# Side chains at a nanobody interface with a DUF3168 protein

The target is a DUF3168 domain-containing protein from Burkholderiales, possibly just one domain of it. The site is a mostly helical surface with adjoining loop and strand residues, mixing charged, polar and hydrophobic side chains.

Target sequence: MSLESTLVELIKVRCARVFPDEAPFGTETPYVIYQQVGGDALAYVEGTMPDKRNAHMQIAVWDATRAGAISLALQLEADLVATMKAEPLGAFVSAASDFPDRRGTHQDFSIWWDR

Starting nanobody: QVQLVESGGGLVQAGGSLRLSCAASGNLDGDLIAGWYRQTPGSQRELVATIIGFEEADAGNTNYVDSVKGRFTISGDNAKNTVYLQMSSLKPEDTAVYYCNLLVVRRGSGPLDNYWGQGTQVTVSS

Here is the predicted structure of the unmutated complex.
């Protein structure tokens, strides 16, 4: 199972609305955005078999209230650490919004995974 | 300033029950996220349960780690500014120091205040 598929399945346990990079216009809260913002290059040379790869993932949580977004973010952090051995790269922080009717958090994770 | 006072830990036989309490005092203006975490020696502190506010629990305002779901119940009493963790069907694996946590989400985009209790030992014997 790919890193992305594993991540999406884990997040969906807590929130059904999960999207790469950005949510479709009009998406109702709560929803979760994931984005690979760094890590090892994903380009792959035929015949090269690294044991592990690193991804730097940003997870954003959006909800109608700040408390709701934070509560979901805390649960996702716990799940990612427990199941994927993710390493939080700091606490969650507030995410800027173009929309006044929602509040967001984001948190960065280092995730090592077997190829 | 916020102070958190935990109580209710102790020694219990497997299959038994305990109720942890965490009373909060001080400046609680804001949206509140209360929770219980636990830690065993050599491990990181792990989330057990959260509740939004000190309100009575329902499915929309509570979350639980899978290993305690159906056995533990987080709840609150707004009149007492207290959060509880009712633990039942206890297993030796539940042995840990349990910590109360309170996040105070101040109005607007202001800073998030994070408070911890001192911890209470729960020991479950077989």
């Amino acid at each position: 199972m790919s890193l992305e598929s594993t991540l999406v399945e884990l997040i969906k346990v807590r929130c059904a609305r999960v999207f790469p990079d950005e949510a479709p216009f009009g998406t109702e809260t709560p929803y979760v955005i994931y984005q690979q913002v760094g890590g090892d290059a994903l380009a792959y040379v035929e015949g090269t078999m690294p044991d592990k790869r690193n991804a730097h993932m940003q997870i954003a949580v959006w909800d109608a209230t700040r408390a709701g977004a934070i509560s979901l973010a805390l649960q996702l952090e716990a799940d990612l650490v427990a199941t994927m051995k993710a390493e939080p790269l700091g606490a969650f922080v507030s995410a800027a919004s173009d929309f006044p009717d929602r509040r967001g958090t984001h948190q960065d994770f280092s995730i090592w995974w077997d190829r | 300033q916020v102070q958190l006072v935990e109580s209710g830990g102790g020694l219990v036989q497997a299959g038994g029950s305990l109720r942890l309490s965490c009373a909060a005092s001080g400046n609680l203006d804001g949206d509140l996220i209360a929770g219980w975490y636990r830690q065993t020696p050599g491990s990181q502190r792990e989330l057990v349960a959260t509740i939004i506010g000190f309100e009575e629990a329902d499915a929309g305002n509570t979350n639980y780690v899978d290993s305690v779901k159906g056995r533990f119940t987080i709840s609150g009493d707004n009149a007492k500014n207290t959060v509880y963790l009712q633990m039942s069907s206890l297993k030796p694996e539940d042995t840990a120091v349990y910590y109360c946590n309170l996040l105070v989400v101040r109005r607007g985009s202001g800073p998030l205040d994070n408070y911890w209790g001192q911890g209470t030992q729960v020991t479950v014997s077989s």

All structures and binding effects here come from computation, and none is measured. Numbering runs sequentially along each chain, without an antibody numbering scheme. Every replacement is in the nanobody, and each trial is built on and compared with the best design so far, called the template.

## Trial 1

For Leu103Glu/Val105Ala/Gly108Asp/Leu112Gln, the predicted result is a loss of binding relative to the starting design. These replacements trade hydrophobic surface in CDR3 for polarity and negative charge. Neither design docks convincingly, so contacts cannot explain the difference. The starting design remains the template.

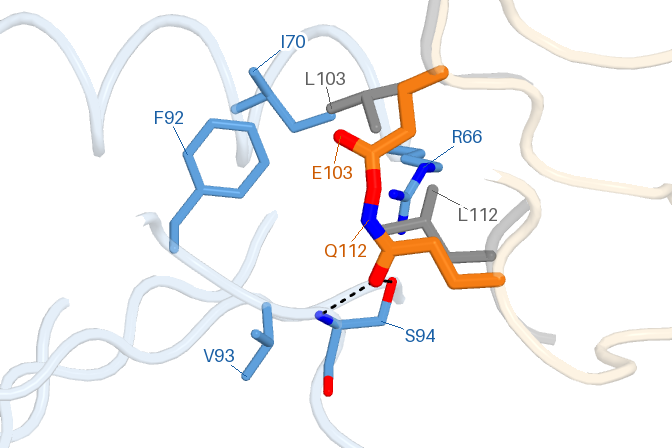
Leu112Gln and Leu103Glu near target Arg66, Ile70 and Phe92, with the old binder laid onto the new pose, old side chains gray, new ones orange and target residues blue. Here and below, any dashes link polar atoms that lie close in one sampled model; a bond that most other predictions lack is treated as absent in the text.

## Trial 2

Asp31Glu has higher predicted affinity than the template. A credible pose now appears, with Glu31 in CDR1 resting against the target's Ala67. Both residues are acidic, so the likely benefit is the reach of glutamate's extra methylene. Glu31 is carried forward.

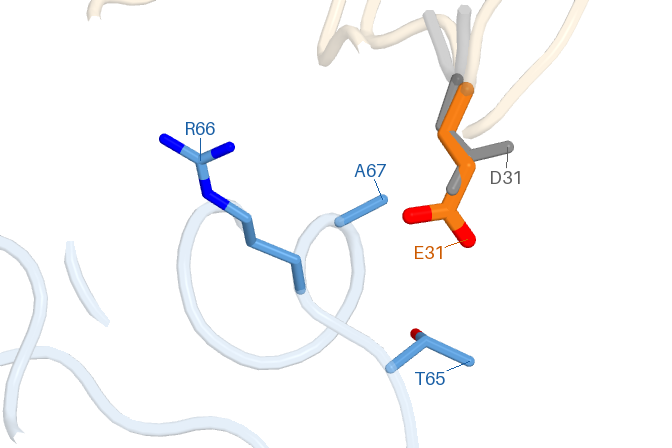
Asp31Glu beside target Thr65, Arg66 and Ala67.

## Trial 3

For Leu32Ile/Ile33Val/Val105Ile, the prediction is a gain of affinity. Position 32 has no lasting target contact either way. The smaller Val33 keeps the target's Ala67 but gives up Ile70, while Ile105 extends its position's contact from target Arg66 to Ala67 and Ile70. Glu31 also gains a hydrogen bond to the Ala67 backbone.

CDR1 and CDR3 may be sharing the helix surface more comfortably, though no single replacement can be credited. All three enter the template.

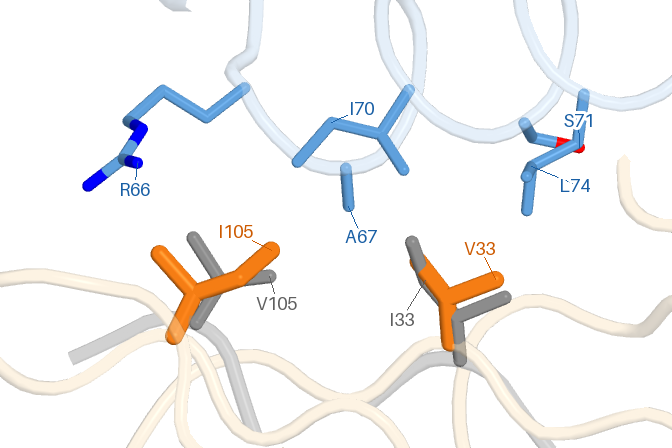
Val105Ile and Ile33Val against target Arg66, Ala67 and Ile70.

## Trial 4

With Thr50Asn/Ile105Val/Gly108Phe/Gly110Ala, modelled binding worsens sharply. In the template, Thr50 hydrogen-bonds to the target's Ser71, Ile105 lies against the helix, and both glycines graze target Arg66. The variant has no reliable pose. Replacing the glycines adds bulk and restricts the loop's backbone, which could matter, but the cause is not isolated. The template stays.

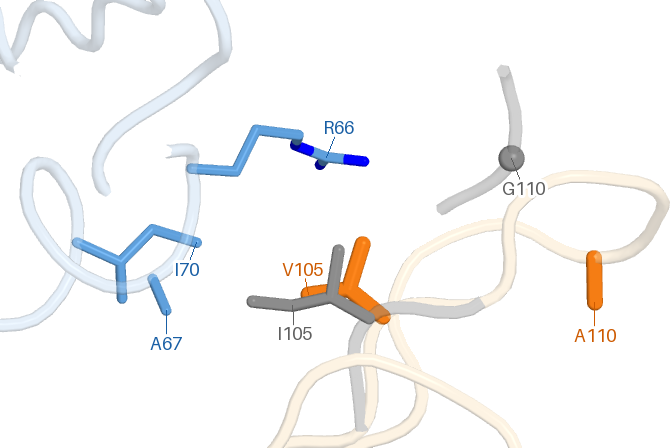
Ile105Val and Gly110Ala near target Arg66, Ala67 and Ile70, with the variant laid onto the template's pose.

## Trial 5

Under Ala34Val/Ile105Val/Gly110Glu/Pro111Glu, the interface is predicted to become stronger. Position 34 stays clear of the target. Val105 falls back to touching only target Arg66, and Val33 picks up Ile70. Glu31 adds a hydrogen bond to the Arg66 backbone, and framework Leu47 shifts from target Gln75 to Leu74.

Glu110 and Glu111 only brush Arg66, although negative charge near an arginine is plausibly helpful. All four replacements are kept.

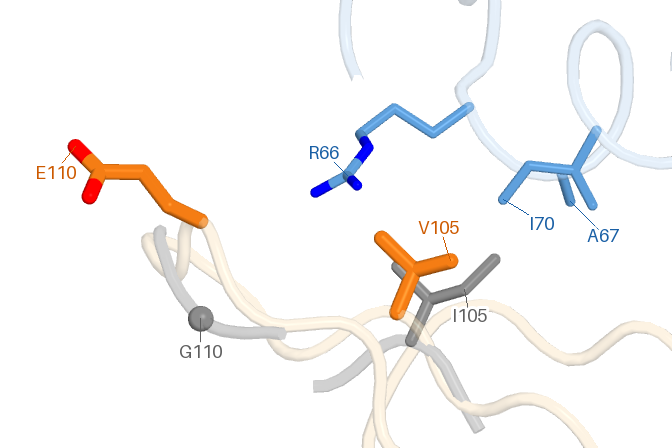
Ile105Val and Gly110Glu near target Arg66, Ala67 and Ile70.

## Trial 6

The computed affinity of Glu31Asn/Ile32Leu/Ser109Val/Leu112Val drops steeply. In the template, Glu31 hydrogen-bonds to the backbone of target Arg66 and Ala67, and Ile32 grazes Ala67. The Ser109 backbone bonds to Arg66, and Leu112 covers target Ile70 and Phe92.

The variant finds no dependable pose. Asparagine is shorter than glutamate and neutral, while valine reaches less far than leucine, so both polar and hydrophobic contacts may suffer. Nothing is kept.

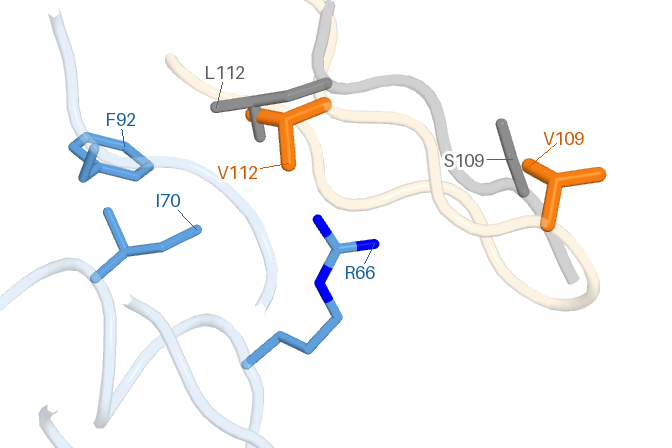
Leu112Val and Ser109Val near target Arg66, Ile70 and Phe92, with the variant laid onto the template's pose.

## Trial 7

Val33Ala/Thr50Gly/Leu103Ile/Val105Ile gives a large predicted loss relative to the template, and its placement is uncertain. Alanine trims the side chain that sits on target Ala67 and Ile70, and glycine removes the hydroxyl available to Ser71. Leu103, lightly touching target Ile70, Leu74 and Phe92, changes shape, while position 105 grows beside Arg66. Stripping side chains from the helix contact is a reasonable suspect. The template is unchanged.

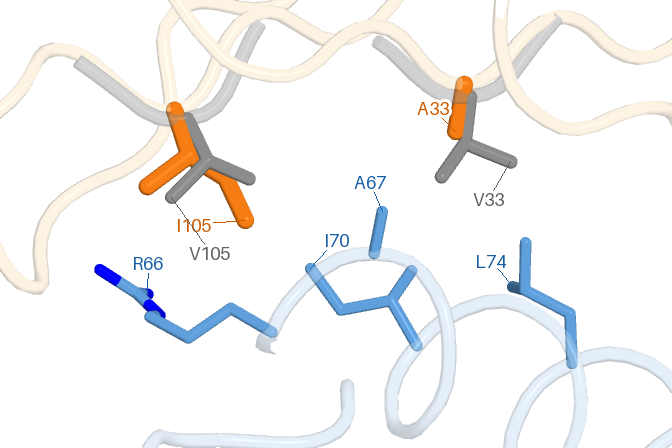
Val33Ala and Val105Ile near target Arg66, Ala67 and Ile70, with the variant laid onto the template's pose.

## Trial 8

Leu103Asn/Ser109Asn/Glu110Asp/Leu112Glu has far lower predicted affinity. The nanobody docks differently. Asn103 still skims target Leu74 and Phe92, but position 109 loses its backbone bond to Arg66, and Asp110 ends up by target Gly90 and Ala91.

Position 112 leaves Ile70 and Phe92 for Ala91, bringing its new carboxylate close to the target's Glu77. Lost hydrophobic contact and like-charge repulsion probably both contribute. The variant is dropped.

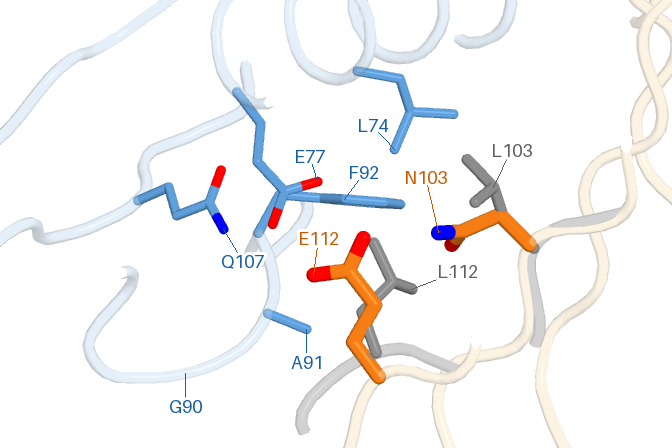
Leu112Glu and Leu103Asn near target Leu74, Glu77, Ala91 and Phe92, with the old binder laid onto the new pose.

## Trial 9

For Glu31Asp/Val33Tyr/Ile52Val/Ser109Asn, the prediction is a major loss of affinity. No convincing pose remains. Aspartate shortens the side chain that bonds to the target backbone, and tyrosine puts a large ring where valine fits against target Ala67 and Ile70. Val52 offers less surface to Ala67 and Ser71, and Asn109 alters a residue whose backbone binds Arg66. Any of these could disturb the fit, and none is kept.

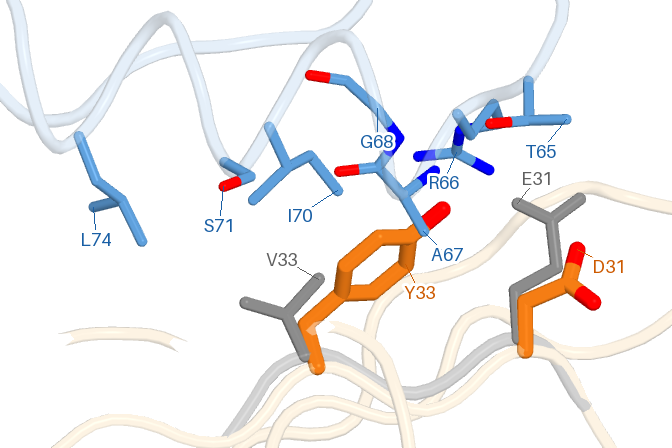
Val33Tyr and Glu31Asp near target Arg66, Ala67 and Ile70, with the variant laid onto the template's pose.

## Trial 10

With Thr50Asn/Arg107Tyr/Ser109Thr/Asp113Glu, modelled binding improves. Where Thr50 hydrogen-bonds to target Ser71, Asn50 bonds to that residue's backbone and also nestles against it. Positions 107 and 113 make no persistent contact before or after, and Thr109 loses the backbone bond to Arg66.

Elsewhere, Glu110 gains a salt bridge with the target's Arg103, Val33 reaches Ser71, and the nanobody's Leu103 settles onto Phe92. Leu47 lets go of target Leu74, and Leu112 of Ile70. Removing Arg107 may also help CDR3 approach a positive patch.

All four enter the template. Thr50Asn is also part of the losing set in trial 4, which shows how little a combination says about any one member.

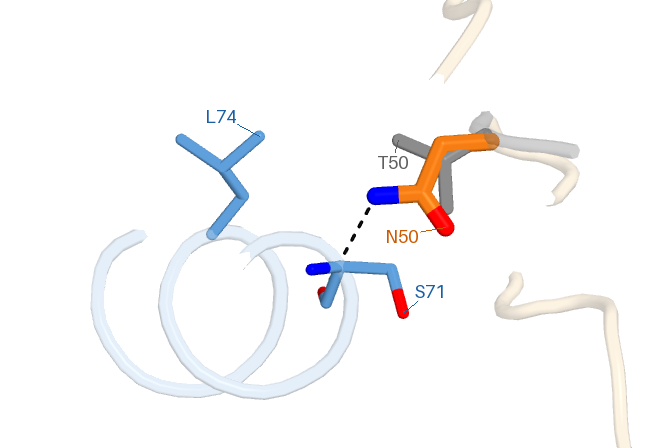
Thr50Asn beside target Ser71 and Leu74.

## Trial 11

Under Ile32Pro/Asn50Gln/Glu110Arg/Leu112Val, the interface is expected to become much weaker. The template's Glu110 forms salt bridges with target Arg66 and Arg103, so arginine here would replace attraction with repulsion. Proline constrains CDR1 beside Ala67, glutamine lengthens the side chain fitted to Ser71, and valine shortens the one on Phe92. With no trustworthy pose, these remain candidate explanations. The template stays.

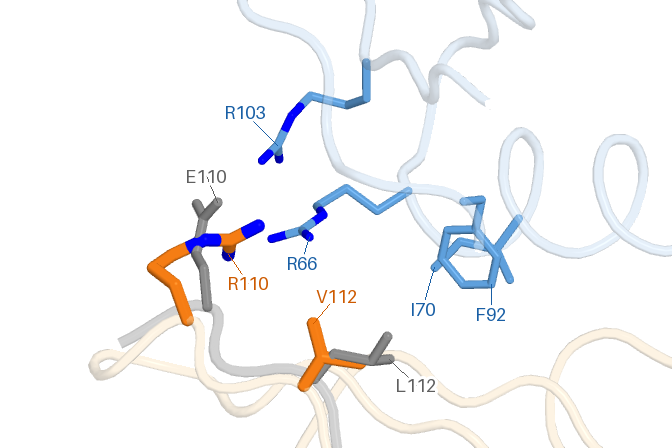
Glu110Arg and Leu112Val near target Arg66, Phe92 and Arg103, with the variant laid onto the template's pose.

## Trial 12

The predicted affinity of Ile52Val/Val105Ile/Leu112Ser falls substantially, and the pose becomes unreliable. Ile52 normally lies against target Ala67 and Ser71, Val105 against Arg66, and Leu112 against Phe92. Serine is a poor substitute for leucine on an aromatic ring, and losing a methyl group at 52 may compound the problem. None of the three is retained.

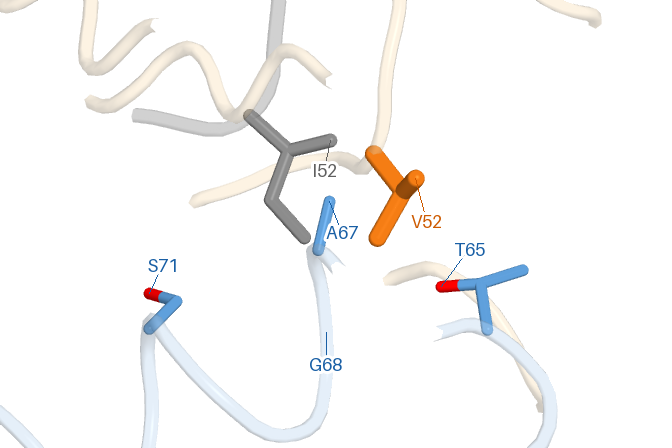
Ile52Val beside target Ala67, Gly68 and Ser71.

## Trial 13

For Ile32Tyr/Val105Ile/Leu112Val, the computed result is a heavy loss relative to the template. Tyr32 only grazes target Ala67, as isoleucine does. Ile105 spreads onto Ala67 and Ile70, but Val112 leaves Phe92 and merely brushes Arg66 and Ile70. Glu31 loses its bond to the Arg66 backbone. Asn50 and framework Asn63 gain hydrogen bonds to target Ser71, though Asn50 no longer sits snugly against it.

The new contacts apparently fail to compensate for those lost, and the template stands.

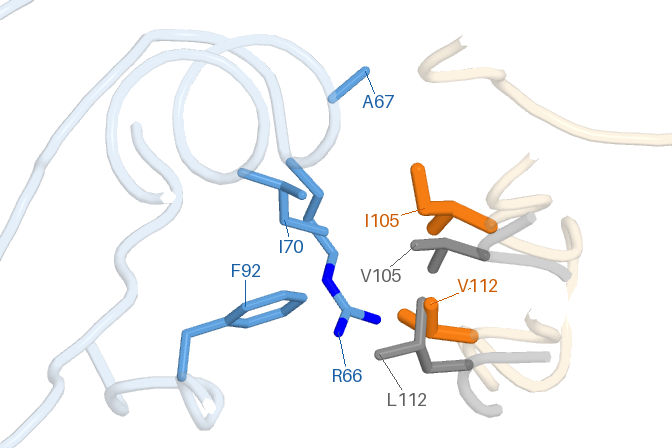
Val105Ile and Leu112Val near target Arg66, Ala67, Ile70 and Phe92.

## Trial 14

Ile32Phe/Asn50Ser/Ile52His/Val105Tyr has much lower predicted affinity and no well-defined pose. Rings replace aliphatic side chains at 32 and 52, beside target Ala67, and at 105, beside Arg66. Serine may also be too short to reproduce Asn50's bond to the Ser71 backbone. Crowding along the helix is plausible but unproven. The variant is discarded.

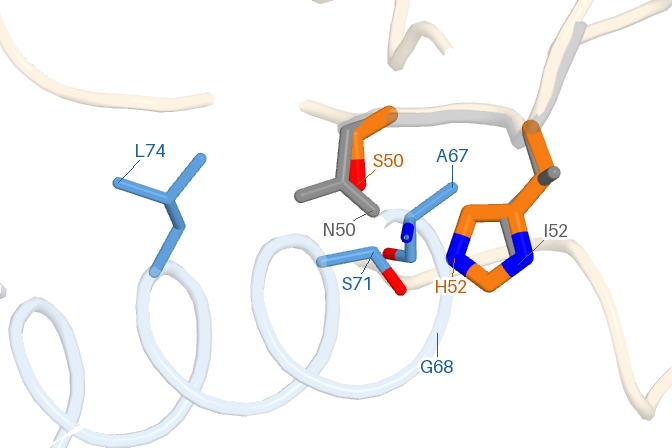
Ile52His and Asn50Ser near target Ala67 and Ser71, with the variant laid onto the template's pose.

## Trial 15

For Leu103Gln, the prediction is a large loss of affinity. The template's Leu103 rests on target Phe92, and this replacement alone leaves the nanobody without a credible pose. A polar amide presumably suits that hydrophobic surface poorly. Leucine stays.

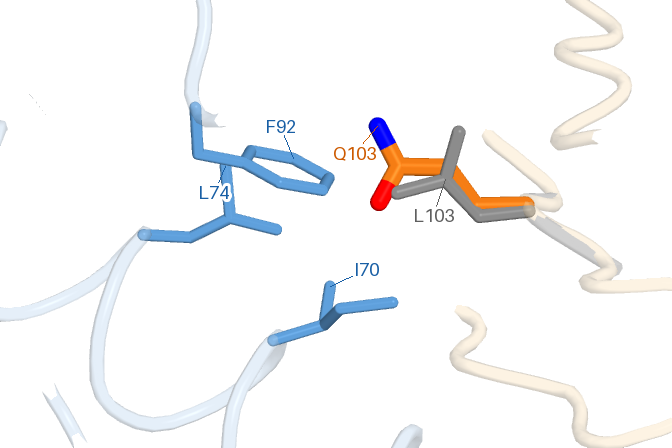
Leu103Gln near target Ile70, Leu74 and Phe92, with the variant laid onto the template's pose.

## Trial 16

With Leu103Val, modelled binding worsens greatly. The pose is again uncertain, even though valine is hydrophobic. Being shorter and branched next to the backbone, it may fail to reach target Phe92. Together with trial 15, this suggests that leucine's shape matters as well as its nonpolar character. The template is unchanged.

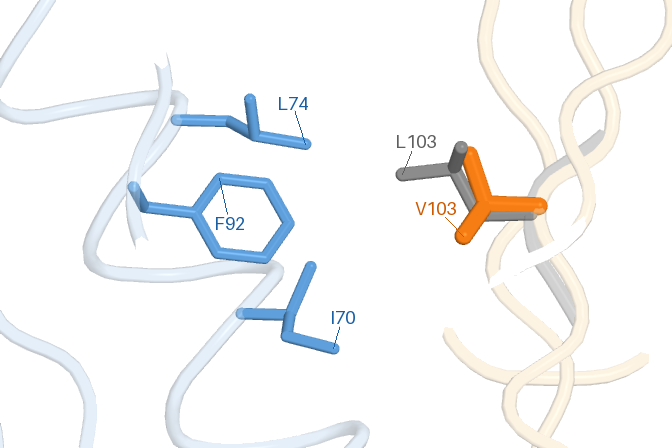
Leu103Val near target Ile70, Leu74 and Phe92, with the variant laid onto the template's pose.

## Trial 17

Under Glu31Asp, the interface is predicted to become far weaker. Glu31 leans on target Arg66 and hydrogen-bonds to the backbone of Arg66 and Ala67, whereas Asp31 only skims Ala67. The charge is the same, so reach is the likely difference, in agreement with trial 2. Glutamate stays.

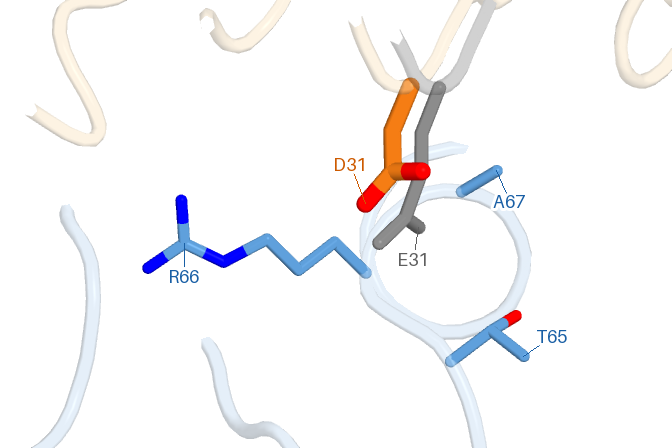
Glu31Asp beside target Thr65, Arg66 and Ala67.

## What the predictions favor

The best design is the one from trial 10. It is predicted to bind far better than the start, with a moderately confident interface.

Final nanobody: QVQLVESGGGLVQAGGSLRLSCAASGNLDGEIVVGWYRQTPGSQRELVANIIGFEEADAGNTNYVDSVKGRFTISGDNAKNTVYLQMSSLKPEDTAVYYCNLLVVRYGTEELENYWGQGTQVTVSS

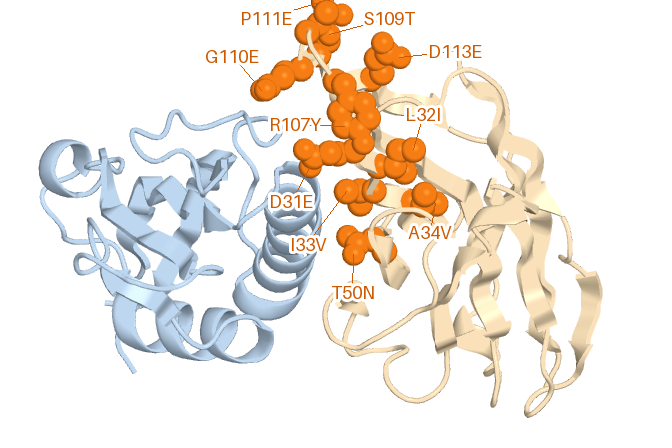
The final complex, with the target pale blue, the nanobody pale orange and side chains that differ from the start as orange spheres.

The clearest preferences come from single replacements. The predictions favor glutamate at nanobody position 31, long enough to reach the backbone of target Arg66 and Ala67, and leucine at 103, against target Phe92.

Evidence from combinations is less direct. It favors Leu112 on Phe92, Glu110 between the target's Arg66 and Arg103, and compact aliphatic side chains along the helix: Val33, Ile52 and Val105. Asn50 suits target Ser71, although threonine also hydrogen-bonds there.

The framework contributes contacts that no trial tests. Nanobody Leu47 touches target Ala78, Asn63 touches Gln75, and the Tyr64 backbone bonds to Arg14 and Gln75. Nanobody Asp66 forms a salt bridge with Arg14, while nanobody Lys69 brings a like charge close to it.

The predictions argue against shortening Glu31 and against shorter or polar residues facing Phe92. More tentatively, they disfavor positive charge at 110 and bulky rings along the target helix.